Designing a minibinder against PilZ

One aspartate stood out at this site on PilZ, the type IV pilus assembly protein from Pseudomonas. It sat in a loop, where charged and polar side chains from our 71-residue minibinder converged on it.

Here is the target: MFTERRIERHQLPCYLKVFNRYTGQPIGFLGNVDEEGLMLISNLPLLVGPDFELQIKLPDQVINLTAACLWCHEDVTPGHYDSGFQLLHANVEYEHLVCALRDYFSFPMNESA

And here is the starting design: SKLSAKEIFEFLKAKHAKDPEIYVKIKQAELAFFRFNKEKDPEELIKEIKKALKKFGVSESDYKEVIEAAQ

Backbone model:
């Protein structure tokens, strides 16, 4: 069998930008994800409580999410913030992204032979 | 006297605090490292830290001094 060692899963960019859906401005970068929510890494604090309309742009699609910011705190390094979001609605495209990112973030467990 | 994995990532982040691209890569490596690497021997932790940093695109020149000082 031909085995070019084709990488069937897409190797996603290791830092995905997240945008405000309506202004188009970048808010931050994905830090961690699961099916119910995500963490953002940003240079500005985010307001806790309100719903955000978030957009993740992939090469072949755009994923739109409505999520509430549940917490925001400054990292130990000043001027950098971590914020946690909970999705308000299920989103199939996002669930697929989480699965792909879970494999990516499983390094180094995925490199074991 | 040896640095913990937490302290290593804190020093790496502090060293690169003013370079957002490098900082984000280090932060993502940190998040991935702690999600899947807990309570290992110090020498195994250093190896796994390097693997995480390399996976997220942190060059050896950006982490070498901190890693060497941590041992």

Every structure and every effect on binding that follows came from computational prediction, so take them as plausible guesses that nobody measured.

That aspartate was the target's D75. The binder's second helix ran from there across the strands bearing target F29, M39 and I41, and its third helix lay against target Y104, F105 and F107. A script chose the swaps, and each mutant was built on and compared with the best design so far, which I'll call the incumbent. Swaps always name binder residues.

We began with A32M, in the second helix. Once it was made, the predicted interaction with the target was preserved. The alanine had only grazed target F105, whereas the methionine reached over to F107. A flexible, greasy side chain suits an aromatic neighbor, but this contact apparently added little, and the starting design remained the incumbent.

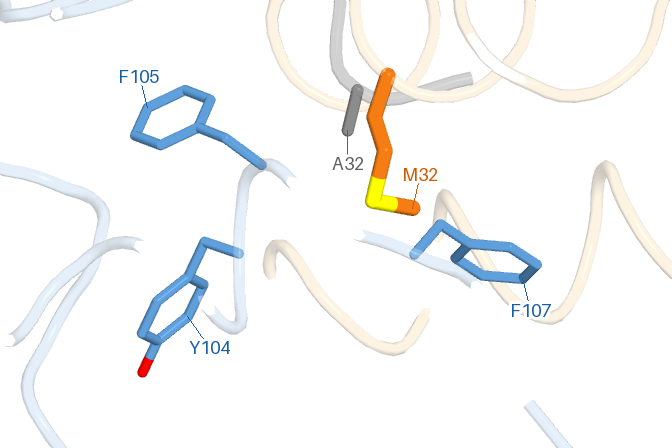
Binder swap A32M near target Y104, F105 and F107, with the old side chain in gray, the new one in orange and target residues in blue. Each close-up shows one of several predicted models, with close polar atoms joined by dashes; a bond that most other predictions lack is treated as absent in the text.

F56Y, in the third helix, yielded a binder expected to grip the target about as firmly. The phenylalanine had rested on target C14, Y104 and F105. Tyrosine kept both aromatic partners, left C14 and hydrogen-bonded to the backbone of Y104. Meanwhile the binder's K55 lost a hydrogen bond to Y104, and R35 lost one to target N32, so gains and losses may have cancelled. The swap was not kept.

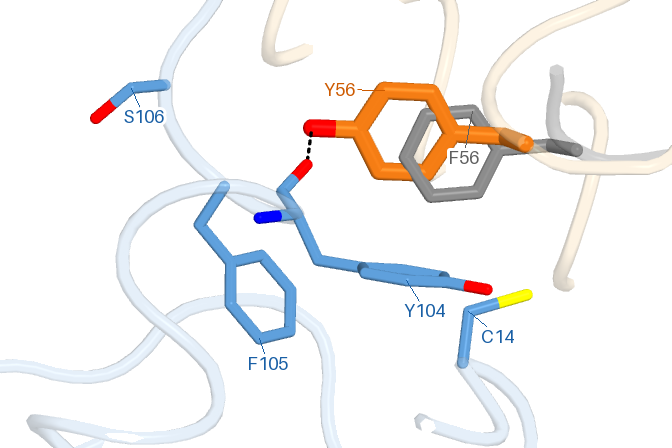
F56Y with target C14, Y104, F105 and S106.

P20M, early in the second helix, probably left the binder holding on more tightly, going by the prediction. Proline had scarcely reached target N43. Methionine stretched across F29, I41, S42 and N43, and the binder's Y23 now settled against I41 too. I infer that covering this partly hydrophobic patch outweighed the hydrogen bonds that binder R35 and K55 lost. This mutant became the incumbent.

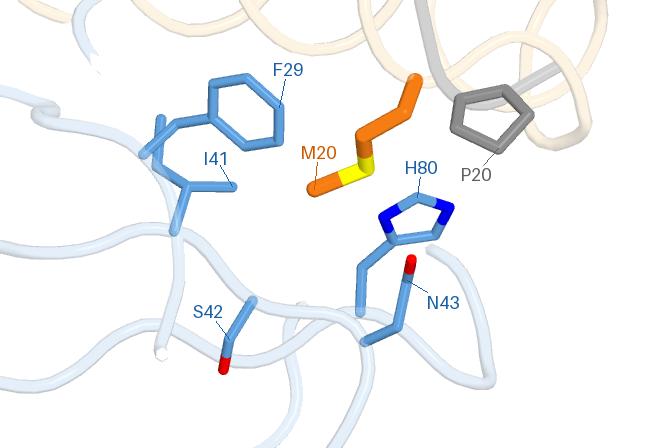
P20M with target F29, I41, S42, N43 and H80.

The computed verdict on Y23F, one turn along, was essentially unchanged binding. Tyrosine had lain against target I41, T77 and H80 while hydrogen-bonding to D75. Phenylalanine gave up that bond and kept the ring's contacts, which suggests the hydroxyl was dispensable. The incumbent stayed.

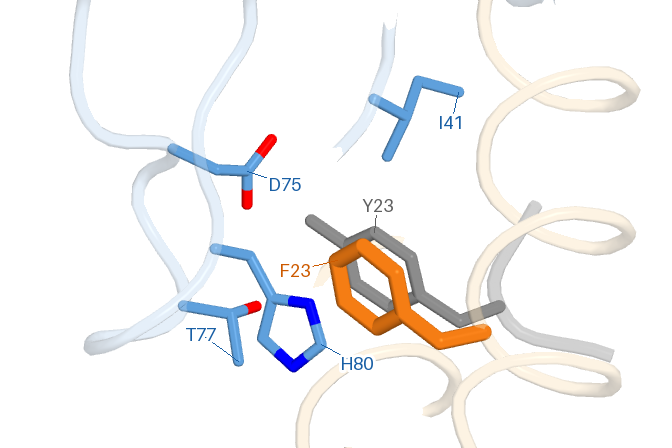
Y23F with target I41, D75, T77 and H80.

Once Y23Q was made at the same position, the modelled interaction was severely undermined. The mutant could not be placed on the target with any confidence, so there were no new contacts to read. Glutamine can form hydrogen bonds, but it lacks a broad, flat face. Since phenylalanine had served and glutamine had not, the ring against target I41, T77 and H80 was probably what mattered. We kept the tyrosine.

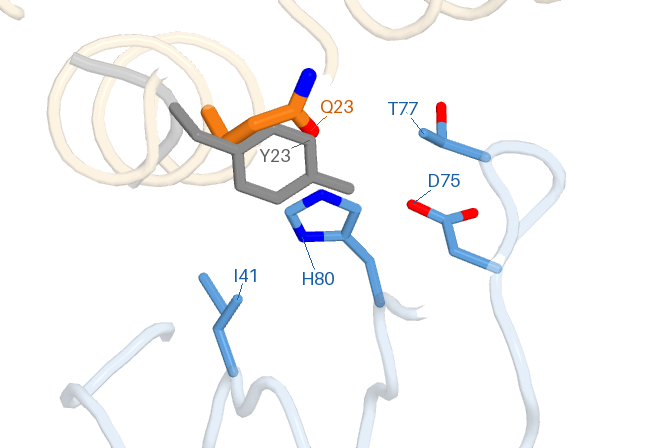
Position 23 for Y23Q, with target I41, D75, T77 and H80.

K13V, in the first helix, gave a binder predicted to grip less firmly. Lysine had formed a salt bridge with target D75, while the short, uncharged valine merely brushed V76 and T77. The binder's Y23 picked up a hydrogen bond to T77, but that seemingly did not repay the lost charge pair. The lysine stayed.

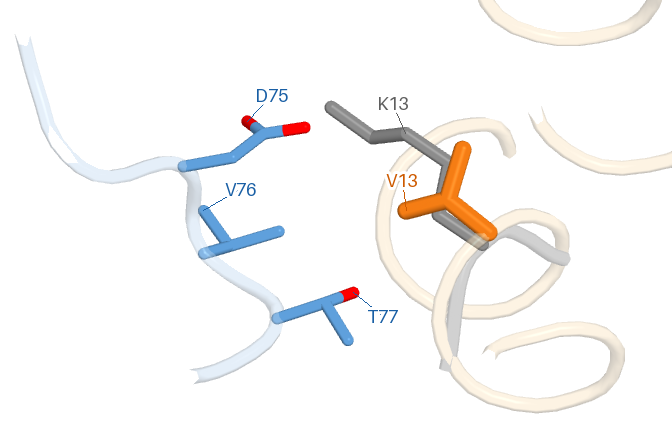
K13V with target D75, V76 and T77.

E21R, in the second helix, most likely left the modelled binding just as tight. Glutamate had leaned on target Y15, and arginine did the same. Reversing the charge made so little difference that the contact probably relied on the side chain's carbon stem. We did not carry it forward.

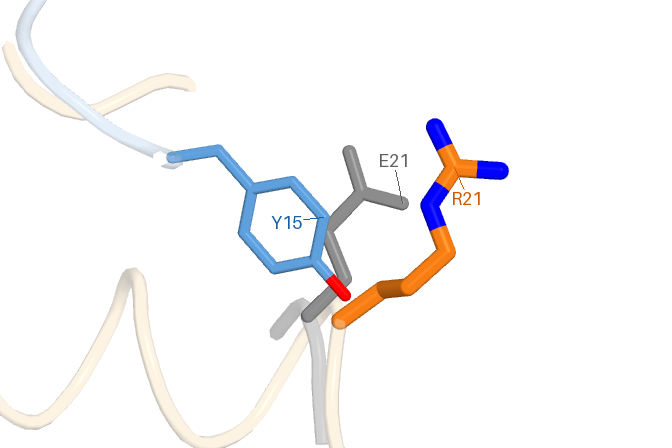
E21R beside target Y15.

For A52E, in the third helix, the predicted verdict was unchanged binding. Alanine had touched target F107, and glutamate found no lasting partner. A carboxylate has little to offer a phenyl ring, but the small contact it displaced seems to have been worth little as well. The incumbent held.

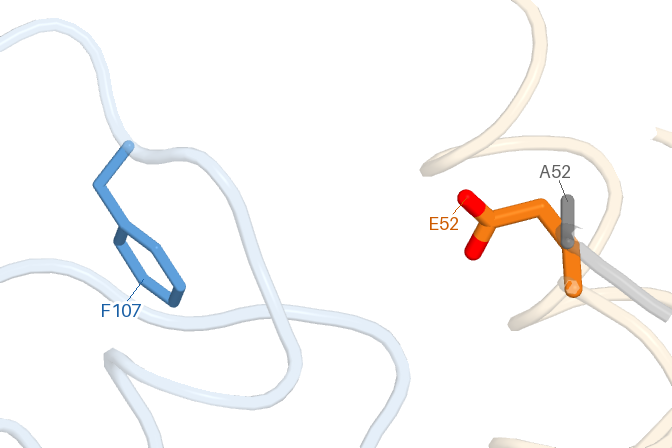
A52E near target F107.

Once L31Y+F36I+K55H+F56V was introduced across the second and third helices, the computed interaction was weakened. Leucine 31 had covered target G31 and M39, and tyrosine kept only M39. At binder position 36, contact shifted from target S106 and F107 to F107 and M109. Histidine 55, like the lysine, bonded to the target's backbone and lay on Y104. Valine 56 kept Y104 but lost C14 and F105. Shrinking two aromatic side chains beside an aromatic surface is a plausible cause, though no single swap can be blamed. All four were dropped.

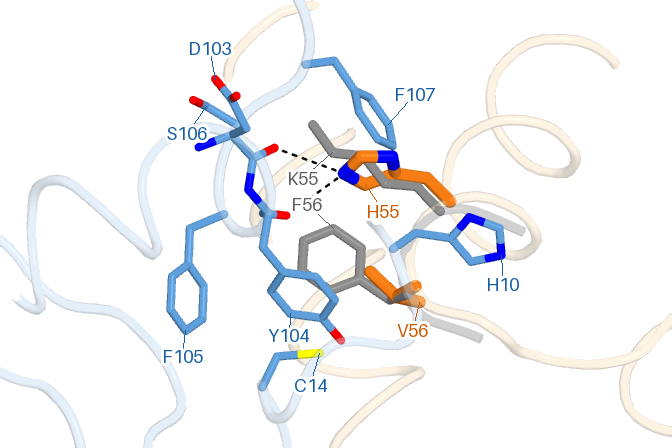
K55H+F56V with target H10, C14, D103, Y104, F105, S106 and F107.

K27E, midway along the second helix, yielded a binder expected to grip far less firmly. Lysine had laid its stem on target I41 and formed salt bridges with both D75 and D82. With glutamate, no reliable bound arrangement emerged. Presumably a negative charge facing those aspartates turned attraction into repulsion. The incumbent kept its lysine.

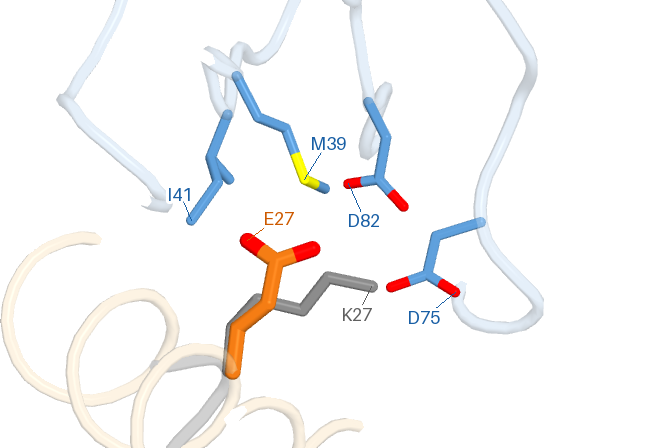
K27E laid onto the earlier design's pose, with target M39, I41, D75 and D82.

E48N, in the third helix, probably tightened binding, as modelled. Glutamate had hardly met target F107. Asparagine sat against F107 and M109, and the binder's N37 also reached M109, although binder Q28 and F56 slipped off target C14. A shorter, neutral side chain may be easier to accommodate beside these nonpolar residues. This became the incumbent, now carrying P20M+E48N.

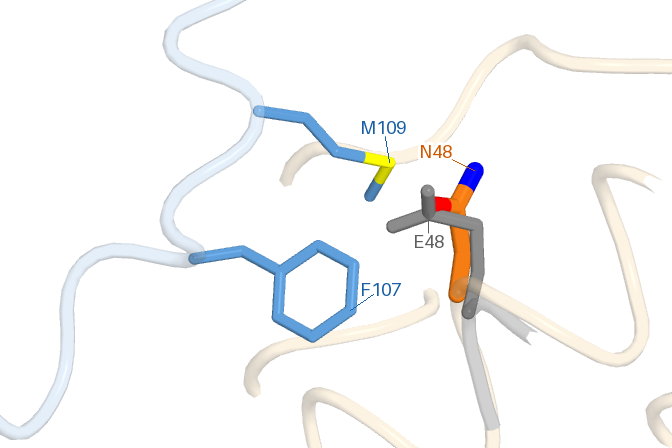
E48N with target F107 and M109.

The prediction for A17L, in the loop between the first two helices, was reduced binding. Alanine had hydrogen-bonded through its backbone to target H80. Leucine kept that bond and added contact with T77, while the distant binder N37 lost M109. The contacts did not really explain the decline, though bulk may sit awkwardly in this loop. Alanine stayed.

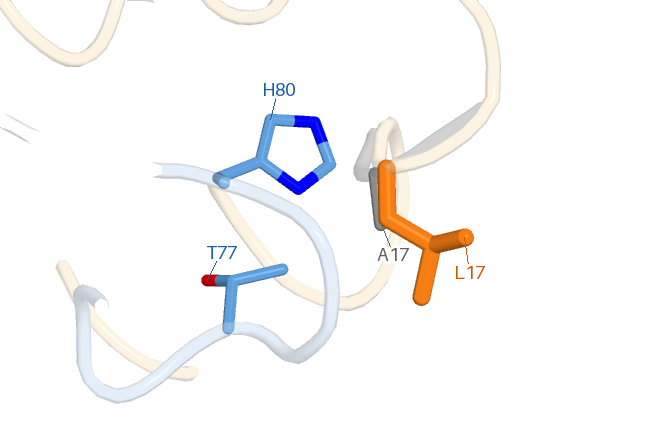
A17L with target T77 and H80.

Once L31K was made in the second helix, the predicted interaction was undermined. Leucine had lain over target G31 and M39, whereas lysine turned to N32 and hydrogen-bonded there. Glycine leaves a shallow space and methionine supplies a greasy edge, so the new polar bond was probably poor compensation for leaving them uncovered. We kept the leucine.

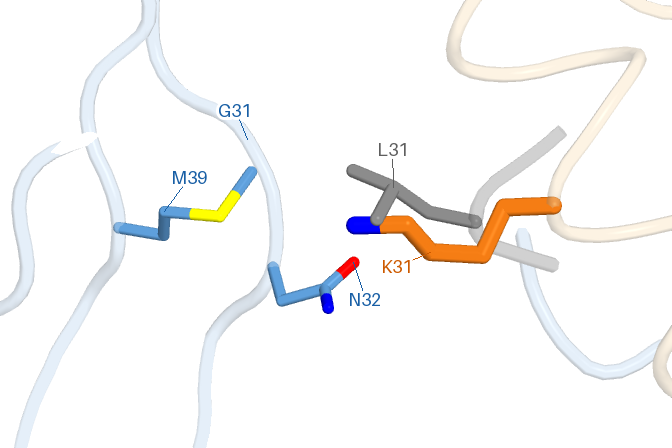
L31K with target G31, N32 and M39.

E21K produced a binder modelled to grip just as firmly. Lysine rested on target Y15, as glutamate and arginine had, again suggesting that this spot accepted a long side chain of either charge. The incumbent was unchanged.

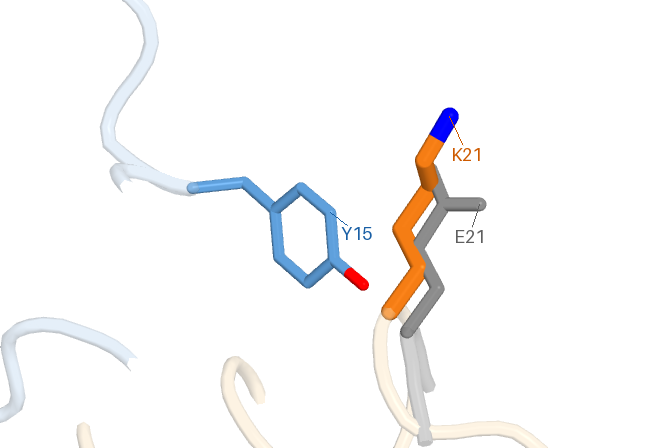
E21K beside target Y15.

Y23F+Q28K+A32M+R35K, all in the second helix, probably left the binder attached more tightly, according to the prediction. Phenylalanine 23 again kept the ring contacts without the bond to target D75. Lysine 28 retained the glutamine's hydrogen bonds to the backbone of target C14 and L30, whose carbonyls would suit an ammonium group. Methionine 32 lay across target F105, S106 and F107, where alanine had made only glancing contact. Lysine 35 had no steady partner, and the arginine had barely reached target N32.

Y23F and A32M had each been neutral alone on earlier incumbents, and the other two were never tried alone. So the credit belongs to the combination, which became the incumbent.

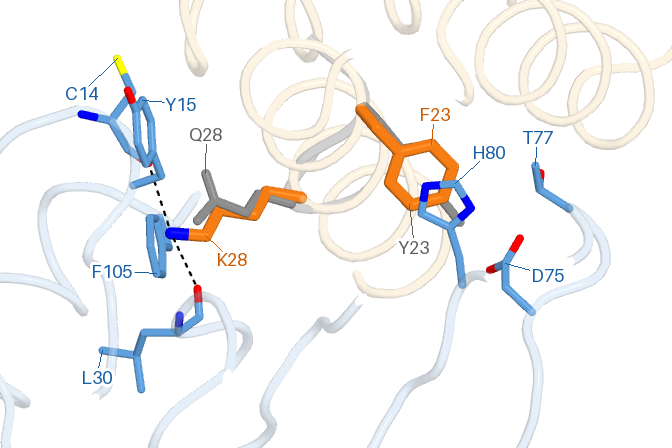
Q28K+Y23F with target C14, Y15, L30, D75, T77, H80 and F105.

The computed verdict on E10K, in the first helix, was no real change in binding. Glutamate and lysine both rested on target V76, a nonpolar partner presumably indifferent to the charge at their tips. The swap was not kept.

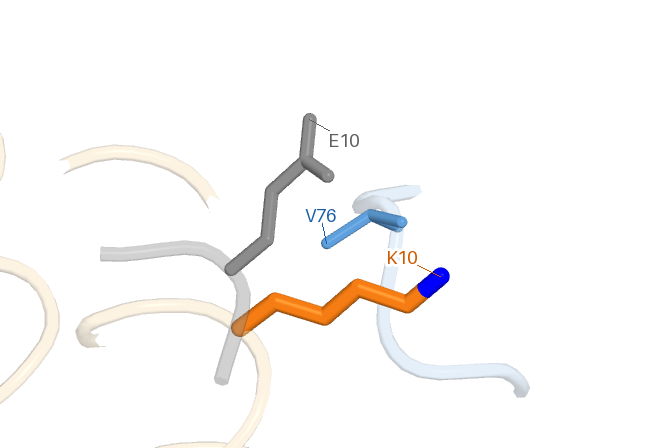
E10K beside target V76.

The best design overall therefore carried P20M+Y23F+Q28K+A32M+R35K+E48N. Its modelled interface was confident, and it was predicted to bind far better than the starting design.

Here is its sequence: SKLSAKEIFEFLKAKHAKDMEIFVKIKKAELMFFKFNKEKDPEELIKNIKKALKKFGVSESDYKEVIEAAQ

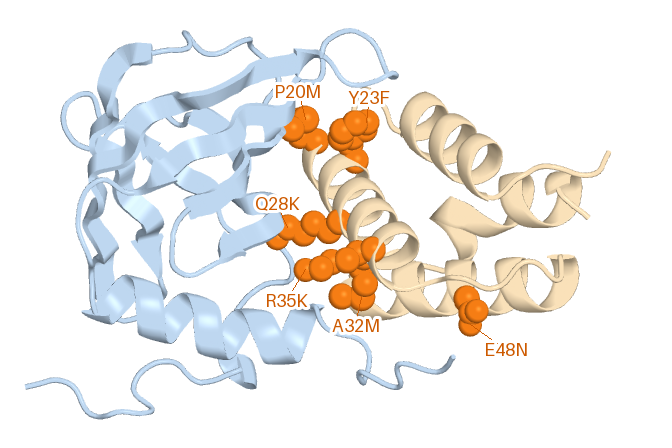
The whole final complex, with the target in pale blue, the binder in pale orange and the side chains that differ from the start as orange spheres.

So what does this target want? The predictions favored positive charge facing its aspartates, with binder K27 between D75 and D82 and binder K13 beside D75. They favored an aromatic ring at binder position 23, with or without a hydroxyl, a methionine at 20 over target F29 and I41, and a leucine at 31 against target M39.

Around target Y104, F105 and F107, the favored design presented F36, F56 and M32, while its K55 and K28 bonded to the target's backbone, although the evidence for these came mostly from combined swaps. Asparagine was preferred to glutamate at binder position 48, even though it was not a steady contact in the final model. Positions 10 and 21 tolerated either charge.

Above all, the predictions argued against an acid at binder position 27 and against losing the ring at 23. They also disfavored removing the charge at 13, adding one at 31, and putting a bulky leucine in the loop at 17.